# Nanobody mutations against a coral coagulation factor V

The surface covered by this nanobody was a patch of β-strands and neighbouring loops, with hydrophobic side chains lying among polar and charged ones. It belonged to coagulation factor V from Scleractinia, the stony corals, and the sequence used may represent a single domain.

Target sequence: MVCHRPSPILLIGLLCFVLTFGEEGDNGCFEALGIQSGEFDDGEIAASSMLKNFSSTDAWCPPKVDENQYLQVDLSRKTEITKLATQGEIGSKDRHVKTYALLYSDDGKKWKQYESHGKEKIFQANNDSFTVHHNLLDKPLVTRYIRVNPRTWENAICLRLELYGCDV

Starting nanobody: EVQLVESGGGLVQAGGSLRLSCAASGFTVSRSNMGWYRQAPGKQRVVVASILSNGGTGYANSVKGRFTISRDNAKNTVYLQMNSLKPEDTAVYYCARQHVMVLERVDSWGQGTQVTVSS

Every structure and every change in binding described here was computed by a predictive model, and none was measured. Residues are numbered sequentially along each chain, without an antibody numbering scheme.

At the start, the nanobody's CDR2 loop and nearby framework lay against target T57, D58, I90, G91 and F130, while its CDR3 loop reached across strands bearing target A85, H134 and R160. Each round compared one nanobody mutation with the current lead, the best design up to that point.

## Round 1: Y59->W

Nanobody Y59, in CDR2, only grazed target F130. Replacing it with tryptophan reduced predicted binding, so the starting design remained the current lead. The larger ring made the same marginal contact, which left the loss unexplained.

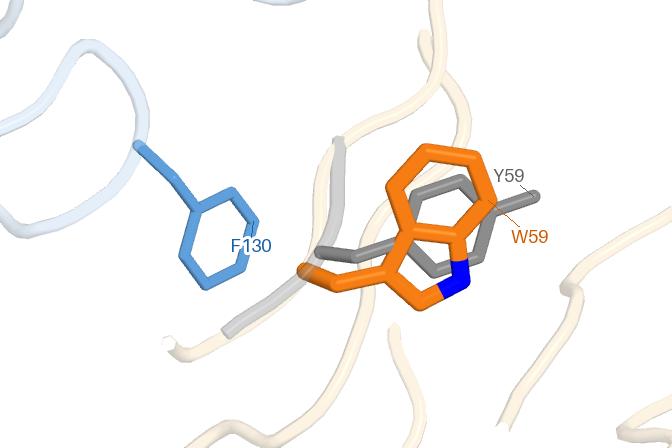
Y59->W beside target F130, with the old side chain in gray, the new one in orange and the target in blue. Here and below, any dashes link polar atoms that lie close in one sampled model; a bond that most other predictions lack is treated as absent in the text.

## Round 2: L52->N

In CDR2, nanobody L52 rested against target I90. With asparagine there, predicted binding was essentially unchanged, and leucine was retained. The similarly sized polar side chain hardly reached target I90, suggesting that this hydrophobic contact contributed little.

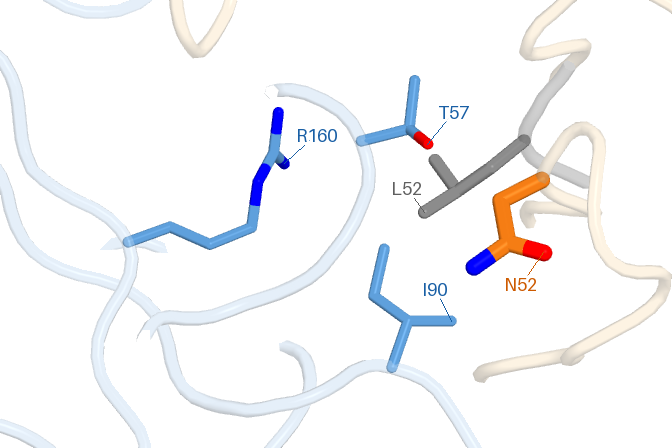
L52->N with target T57, I90 and R160.

## Round 3: V102->S

Nanobody V102, in CDR3, lay against target A32 and Y164. Serine improved predicted binding, and this variant became the current lead.

The serine gave up both contacts and only brushed target E162, but neighbouring nanobody L103 now packed against that glutamate. A smaller, polar residue may have let the loop settle more comfortably beside the acidic side chain.

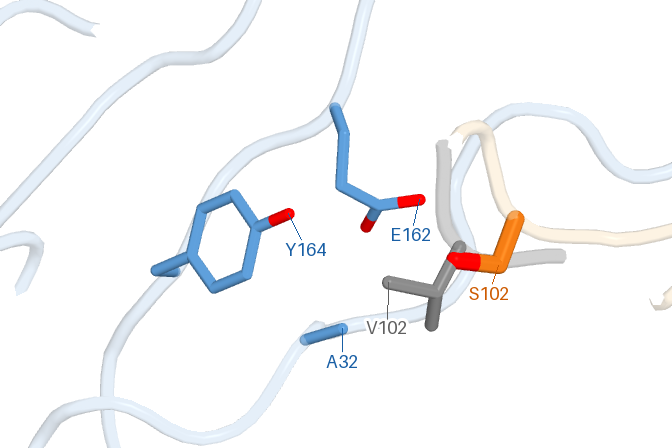
V102->S with target A32, E162 and Y164.

## Round 4: E104->I

Nanobody E104, also in CDR3, leaned on target V132 and H134 and hydrogen-bonded to target H134 and Y164. Isoleucine greatly reduced predicted binding and was discarded.

No reliable binding pose emerged. An isoleucine side chain cannot accept hydrogen bonds, so the loss of glutamate's polar contacts was a plausible cause.

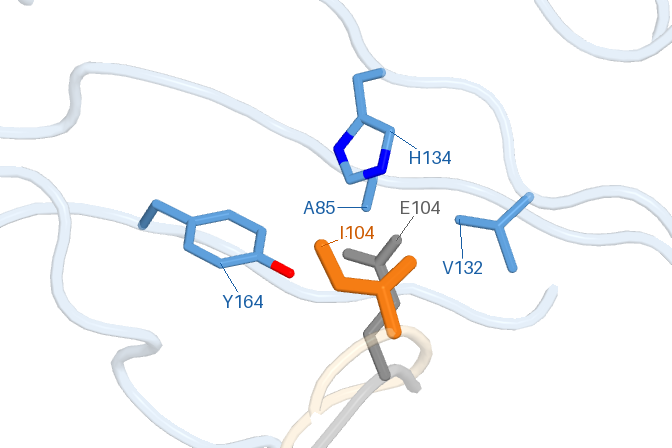
E104->I with target A85, V132, H134 and Y164.

## Round 5: G56->N

Nanobody G56, in CDR2, made only glancing contact with target I90. Predicted binding improved with asparagine, which joined S102 in the current lead.

The new side chain packed against target I90 and hydrogen-bonded to its backbone, while nanobody A60 gained contact with target F130. An amide can both donate and accept hydrogen bonds, which probably suited the accessible backbone of this target loop.

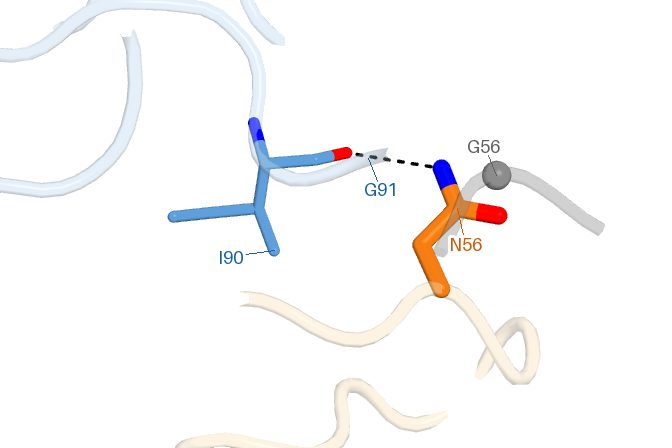
G56->N with target I90 and G91.

## Round 6: N56->E

The newly introduced nanobody N56, which lay against target I90 and bonded to its backbone, was changed to glutamate. Predicted binding was sharply reduced, and asparagine stayed.

Glutamate merely skimmed target I90 and G91. The hydrogen bond disappeared, as did the contact between nanobody A60 and target F130. The longer side chain may have brought a charge to the interface without a partner for it.

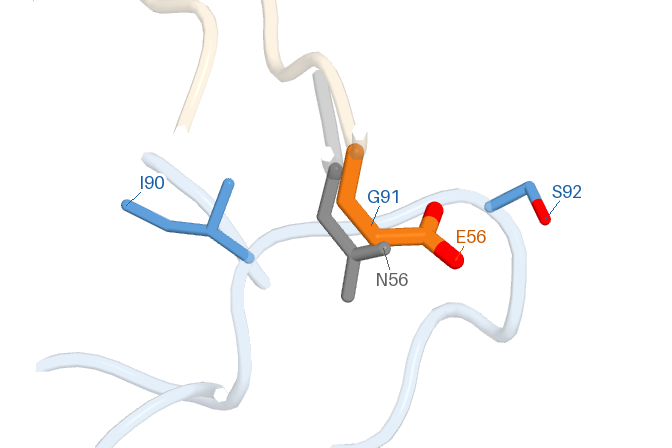
N56->E with target I90, G91 and S92.

## Round 7: L52->F

In the current lead, nanobody L52 touched both T57 and I90 of the target. Phenylalanine strongly reduced predicted binding and was not kept.

The nanobody could not be placed with confidence. Since asparagine had been tolerated here, the likely problem was fitting a large, rigid ring between the two target loops.

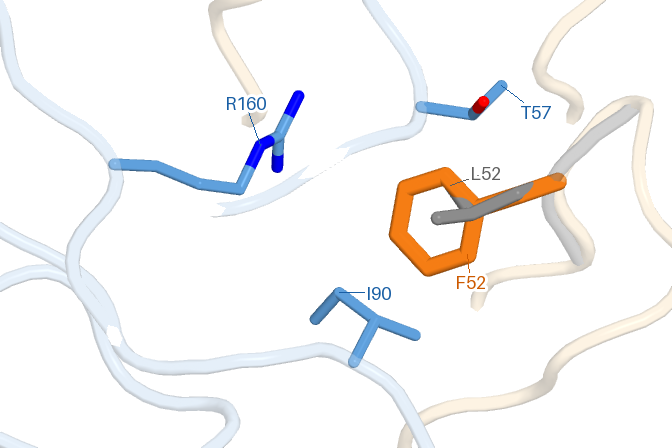
L52->F laid onto the earlier design's pose, with target T57, I90 and R160.

## Round 8: S50->E

Nanobody S50, in CDR2, sat against target F130. Changing it to glutamate reduced predicted binding by a wide margin, so serine remained.

Glutamate still packed against target F130, and the contacts alone did not account for the result. One possibility was the cost of stripping water from a carboxylate beside a hydrophobic ring.

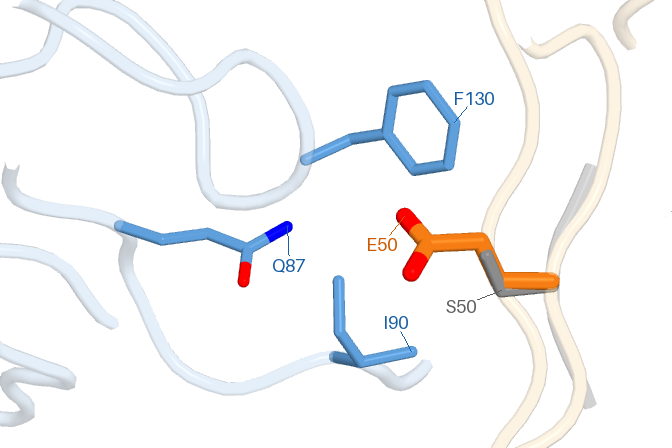
S50->E with target Q87, I90 and F130.

## Round 9: R105->P

Nanobody R105, in CDR3, had no consistent contact with the target. Proline reduced predicted binding and was set aside.

The pose shifted. Nanobody V100 gained contact with target S37, and nanobody E104 traded packing against target V132 for target Y164. Nanobody L52 left target T57, and framework N61 lost a hydrogen bond to target D128. Proline restricts the backbone, so it may have reshaped CDR3 and thereby disturbed distant contacts.

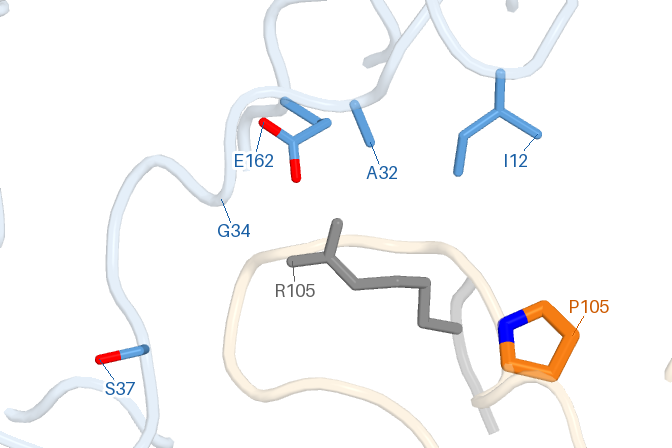
R105->P with target I12, A32, G34, S37 and E162.

## Round 10: G58->I

Nanobody G58, in CDR2, lay just within reach of target I90 and F130. With isoleucine, predicted binding was greatly reduced, and glycine was kept.

The prediction gave no dependable pose. There may have been too little room for a branched side chain, or the nanobody backbone may have needed glycine's flexibility.

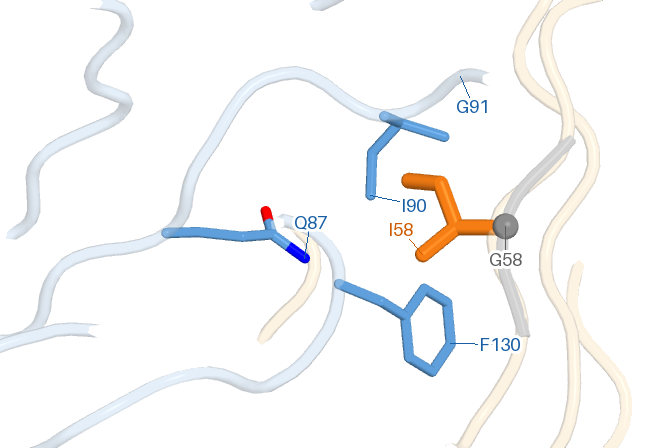
G58->I laid onto the earlier design's pose, with target Q87, I90, G91 and F130.

## Round 11: S53->V

Nanobody S53, in CDR2, lightly brushed target T57. Valine left predicted binding about the same and was not carried forward.

It made no lasting target contact, and nanobody L52 lost its packing against target T57. Neither contact with that threonine appeared to matter much.

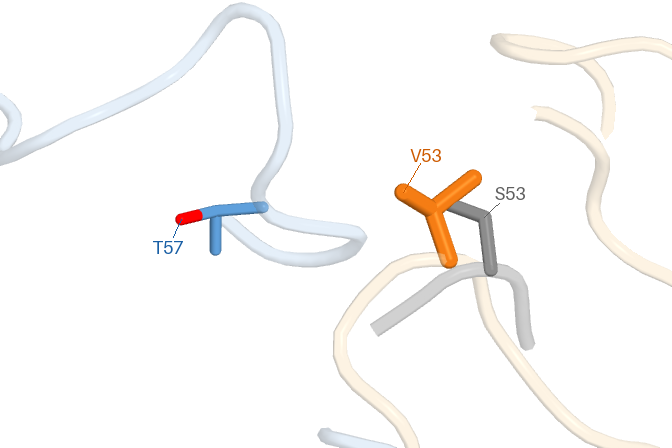
S53->V with target T57.

## Round 12: L52->H

Nanobody L52, still resting on target T57 and I90, was replaced with histidine. Predicted binding was reduced, leaving the current lead in place.

Histidine hydrogen-bonded to the backbone of target T57 and packed against target D58, while nanobody N56 gained contact with target G91. However, nanobody A60 lost target F130, and nanobody N61 lost its bond to target D128. As with phenylalanine, a ring seemed hard to accommodate, and the local gains apparently did not repay the losses elsewhere.

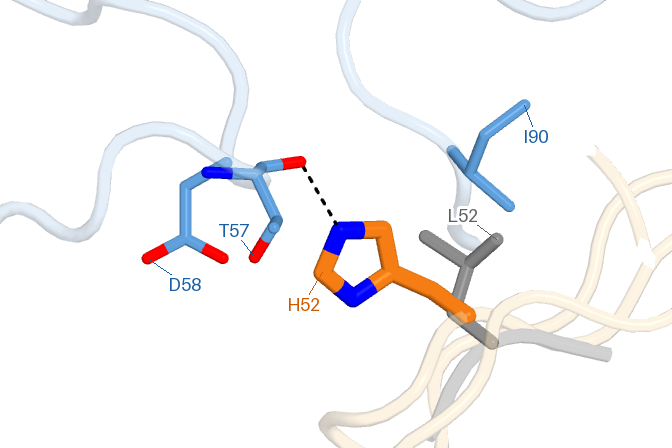
L52->H with target T57, D58 and I90.

## Round 13: L103->I

Nanobody L103, in CDR3, nestled among target A85, T86, V132, R160, L161 and E162. Predicted binding was effectively unchanged with isoleucine, so leucine stayed.

Isoleucine kept these contacts except for target L161 and E162, and nanobody A60 lost contact with target F130. The site seemed to tolerate different branching when size and hydrophobicity were preserved.

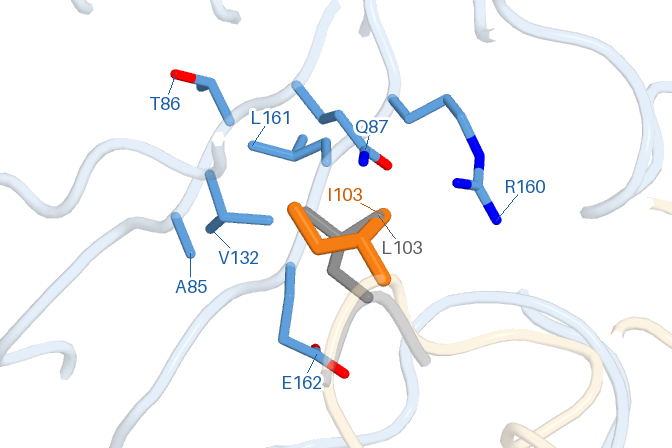
L103->I with target A85, T86, Q87, V132, R160, L161 and E162.

## Round 14: M101->G

Nanobody M101, in CDR3, lay against target S37. Glycine greatly improved predicted binding and was carried forward alongside N56 and S102.

The glycine only skirted target Q36, S37, S56 and R160, but the pose changed. Target E39 gained a hydrogen bond from nanobody H99 and a salt bridge with nanobody R105, and the backbone of nanobody S102 hydrogen-bonded to target R160. Nanobody L52 and N56 lost their packing against target T57 and I90, respectively. Removing bulk and adding flexibility probably let CDR3 bring its other residues to polar partners.

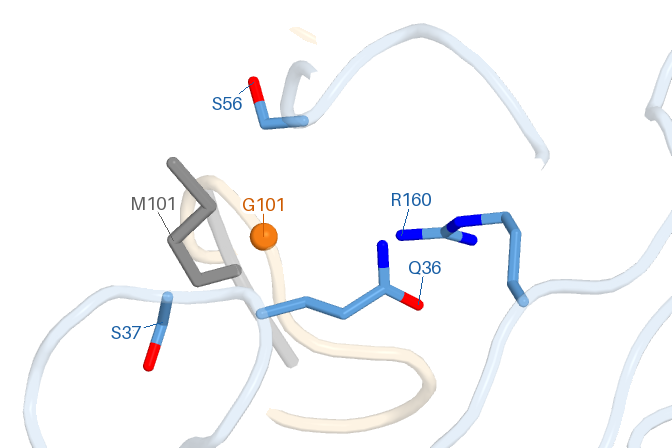
M101->G with target Q36, S37, S56 and R160.

## Round 15: Y59->G

Nanobody Y59 still had only marginal contact with target F130. Replacing it with glycine left predicted binding about level, and tyrosine was retained.

Glycine also grazed target F130. Together with the tryptophan result, this suggested that the ring was dispensable, although enlarging it carried a cost.

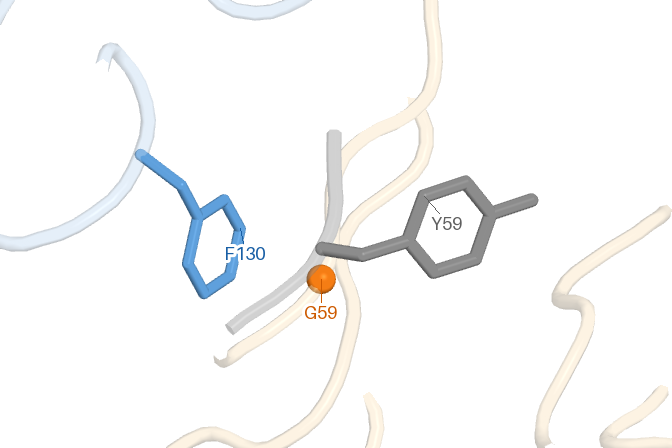
Y59->G with target F130.

## Round 16: L103->E

Nanobody L103 now touched target Q87 as well as target A85, T86, V132, R160, L161 and E162. Glutamate caused a large reduction in predicted binding and was dropped.

No trustworthy pose was obtained. Although target R160 offered a positive charge nearby, burying a carboxylate in a site that suited leucine and isoleucine probably cost more than any attraction could return.

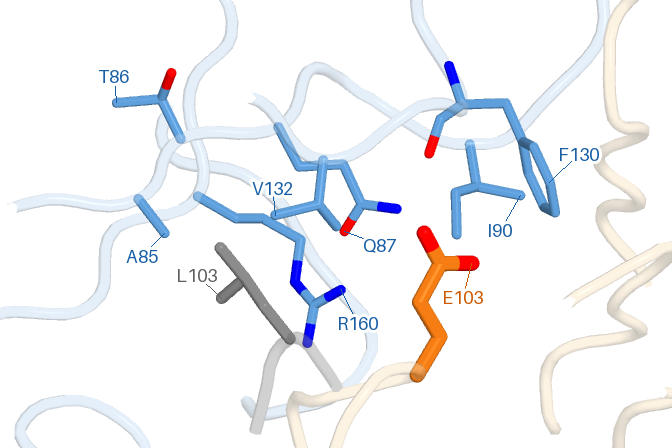
L103->E laid onto the earlier design's pose, with target A85, T86, Q87, I90, F130, V132 and R160.

## Round 17: L103->Q

The same nanobody leucine, seated against the target's strands and V132, was changed to glutamine. This reduced predicted binding, and leucine again remained.

Glutamine hydrogen-bonded to target Q87 and the backbone of target F130, and packed against target F130 and V132. Nanobody N56 gained packing with target I90, and nanobody V100 with target S37, but nanobody S50 lost target F130. The backbone bond to target R160 passed from nanobody S102 to G101. A neutral amide seemed easier to accommodate than a charge, yet a poor substitute for leucine's broad packing.

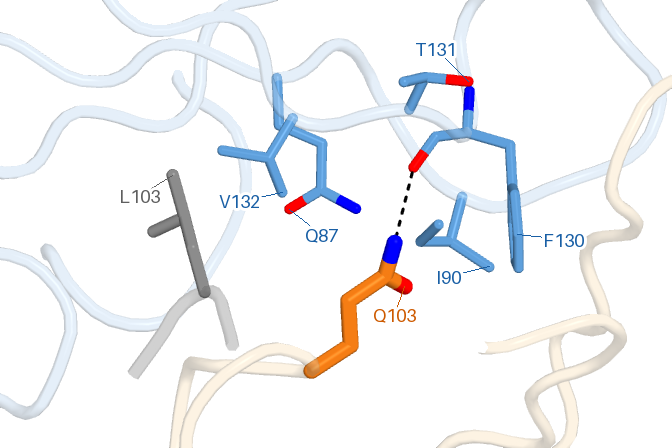
L103->Q with the old binder laid onto the new pose, showing target Q87, I90, F130, T131 and V132.

## Round 18: G58->W

Nanobody G58, still in faint contact with target I90 and F130, was replaced with tryptophan. Predicted binding was severely reduced, and the current lead stood.

As with isoleucine, the complex could not be modelled confidently. The similar results for aliphatic and aromatic bulk pointed to a need for glycine's small size or backbone freedom.

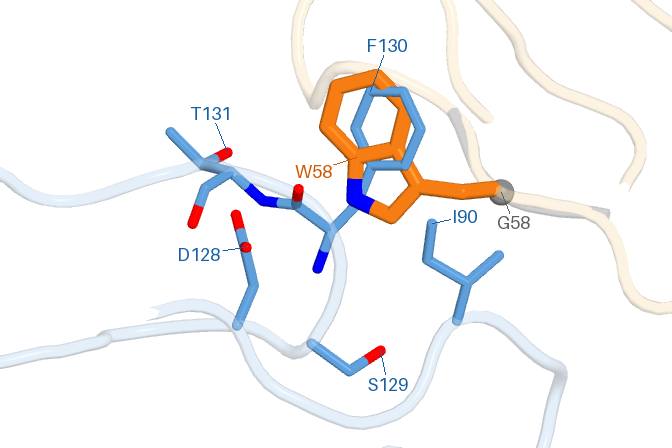
G58->W laid onto the earlier design's pose, with target I90, D128, S129, F130 and T131.

## The best design: G56->N, M101->G and V102->S

The variant from round 14 ranked highest, with predicted binding greatly improved over the start and a confidently modelled interface.

Final nanobody: EVQLVESGGGLVQAGGSLRLSCAASGFTVSRSNMGWYRQAPGKQRVVVASILSNGNTGYANSVKGRFTISRDNAKNTVYLQMNSLKPEDTAVYYCARQHVGSLERVDSWGQGTQVTVSS

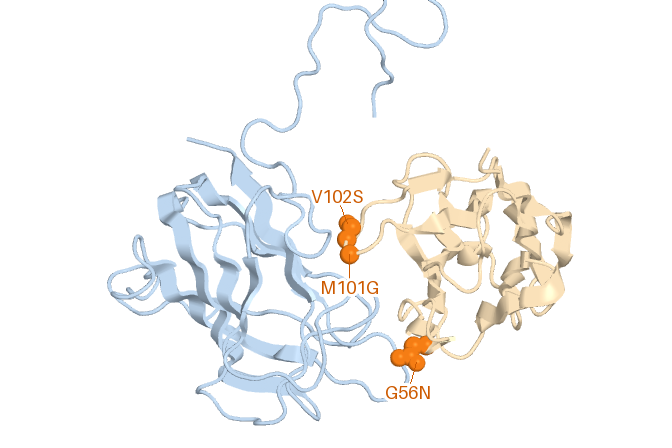
The whole final complex, with the target in pale blue, the nanobody in pale orange and the side chains that differ from the start as orange spheres.

## What this target wants from a binder

In CDR3, the predictions favored an aliphatic side chain, leucine or isoleucine, at nanobody position 103, against the target strands around A85 and R160. Beside it they favored glutamate at 104, hydrogen-bonded to target H134. Small residues did better at nanobody positions 101 and 102. With glycine and serine there, nanobody H99 and R105 engaged target E39, and the loop backbone bonded to target R160.

In CDR2, the predictions favored asparagine at 56 for its bond to the backbone of target I90, glycine at 58, and a medium-sized side chain without a ring at 52. Nanobody V47 and S50 covered target F130, nanobody T57 paired backbone to backbone with target G91, and nanobody N61 bonded to target D128, although positions 47, 57 and 61 were never varied. Nanobody positions 53 and 59 tolerated valine and glycine, respectively.

The predictions argued against glutamate at nanobody positions 50, 56 and 103, glutamine at 103, rings at 52, bulk at 58, tryptophan at 59, isoleucine at 104 and proline at 105. Overall, they favored one well-seated hydrophobic anchor, with neighbours small enough to let the surrounding polar groups meet their partners.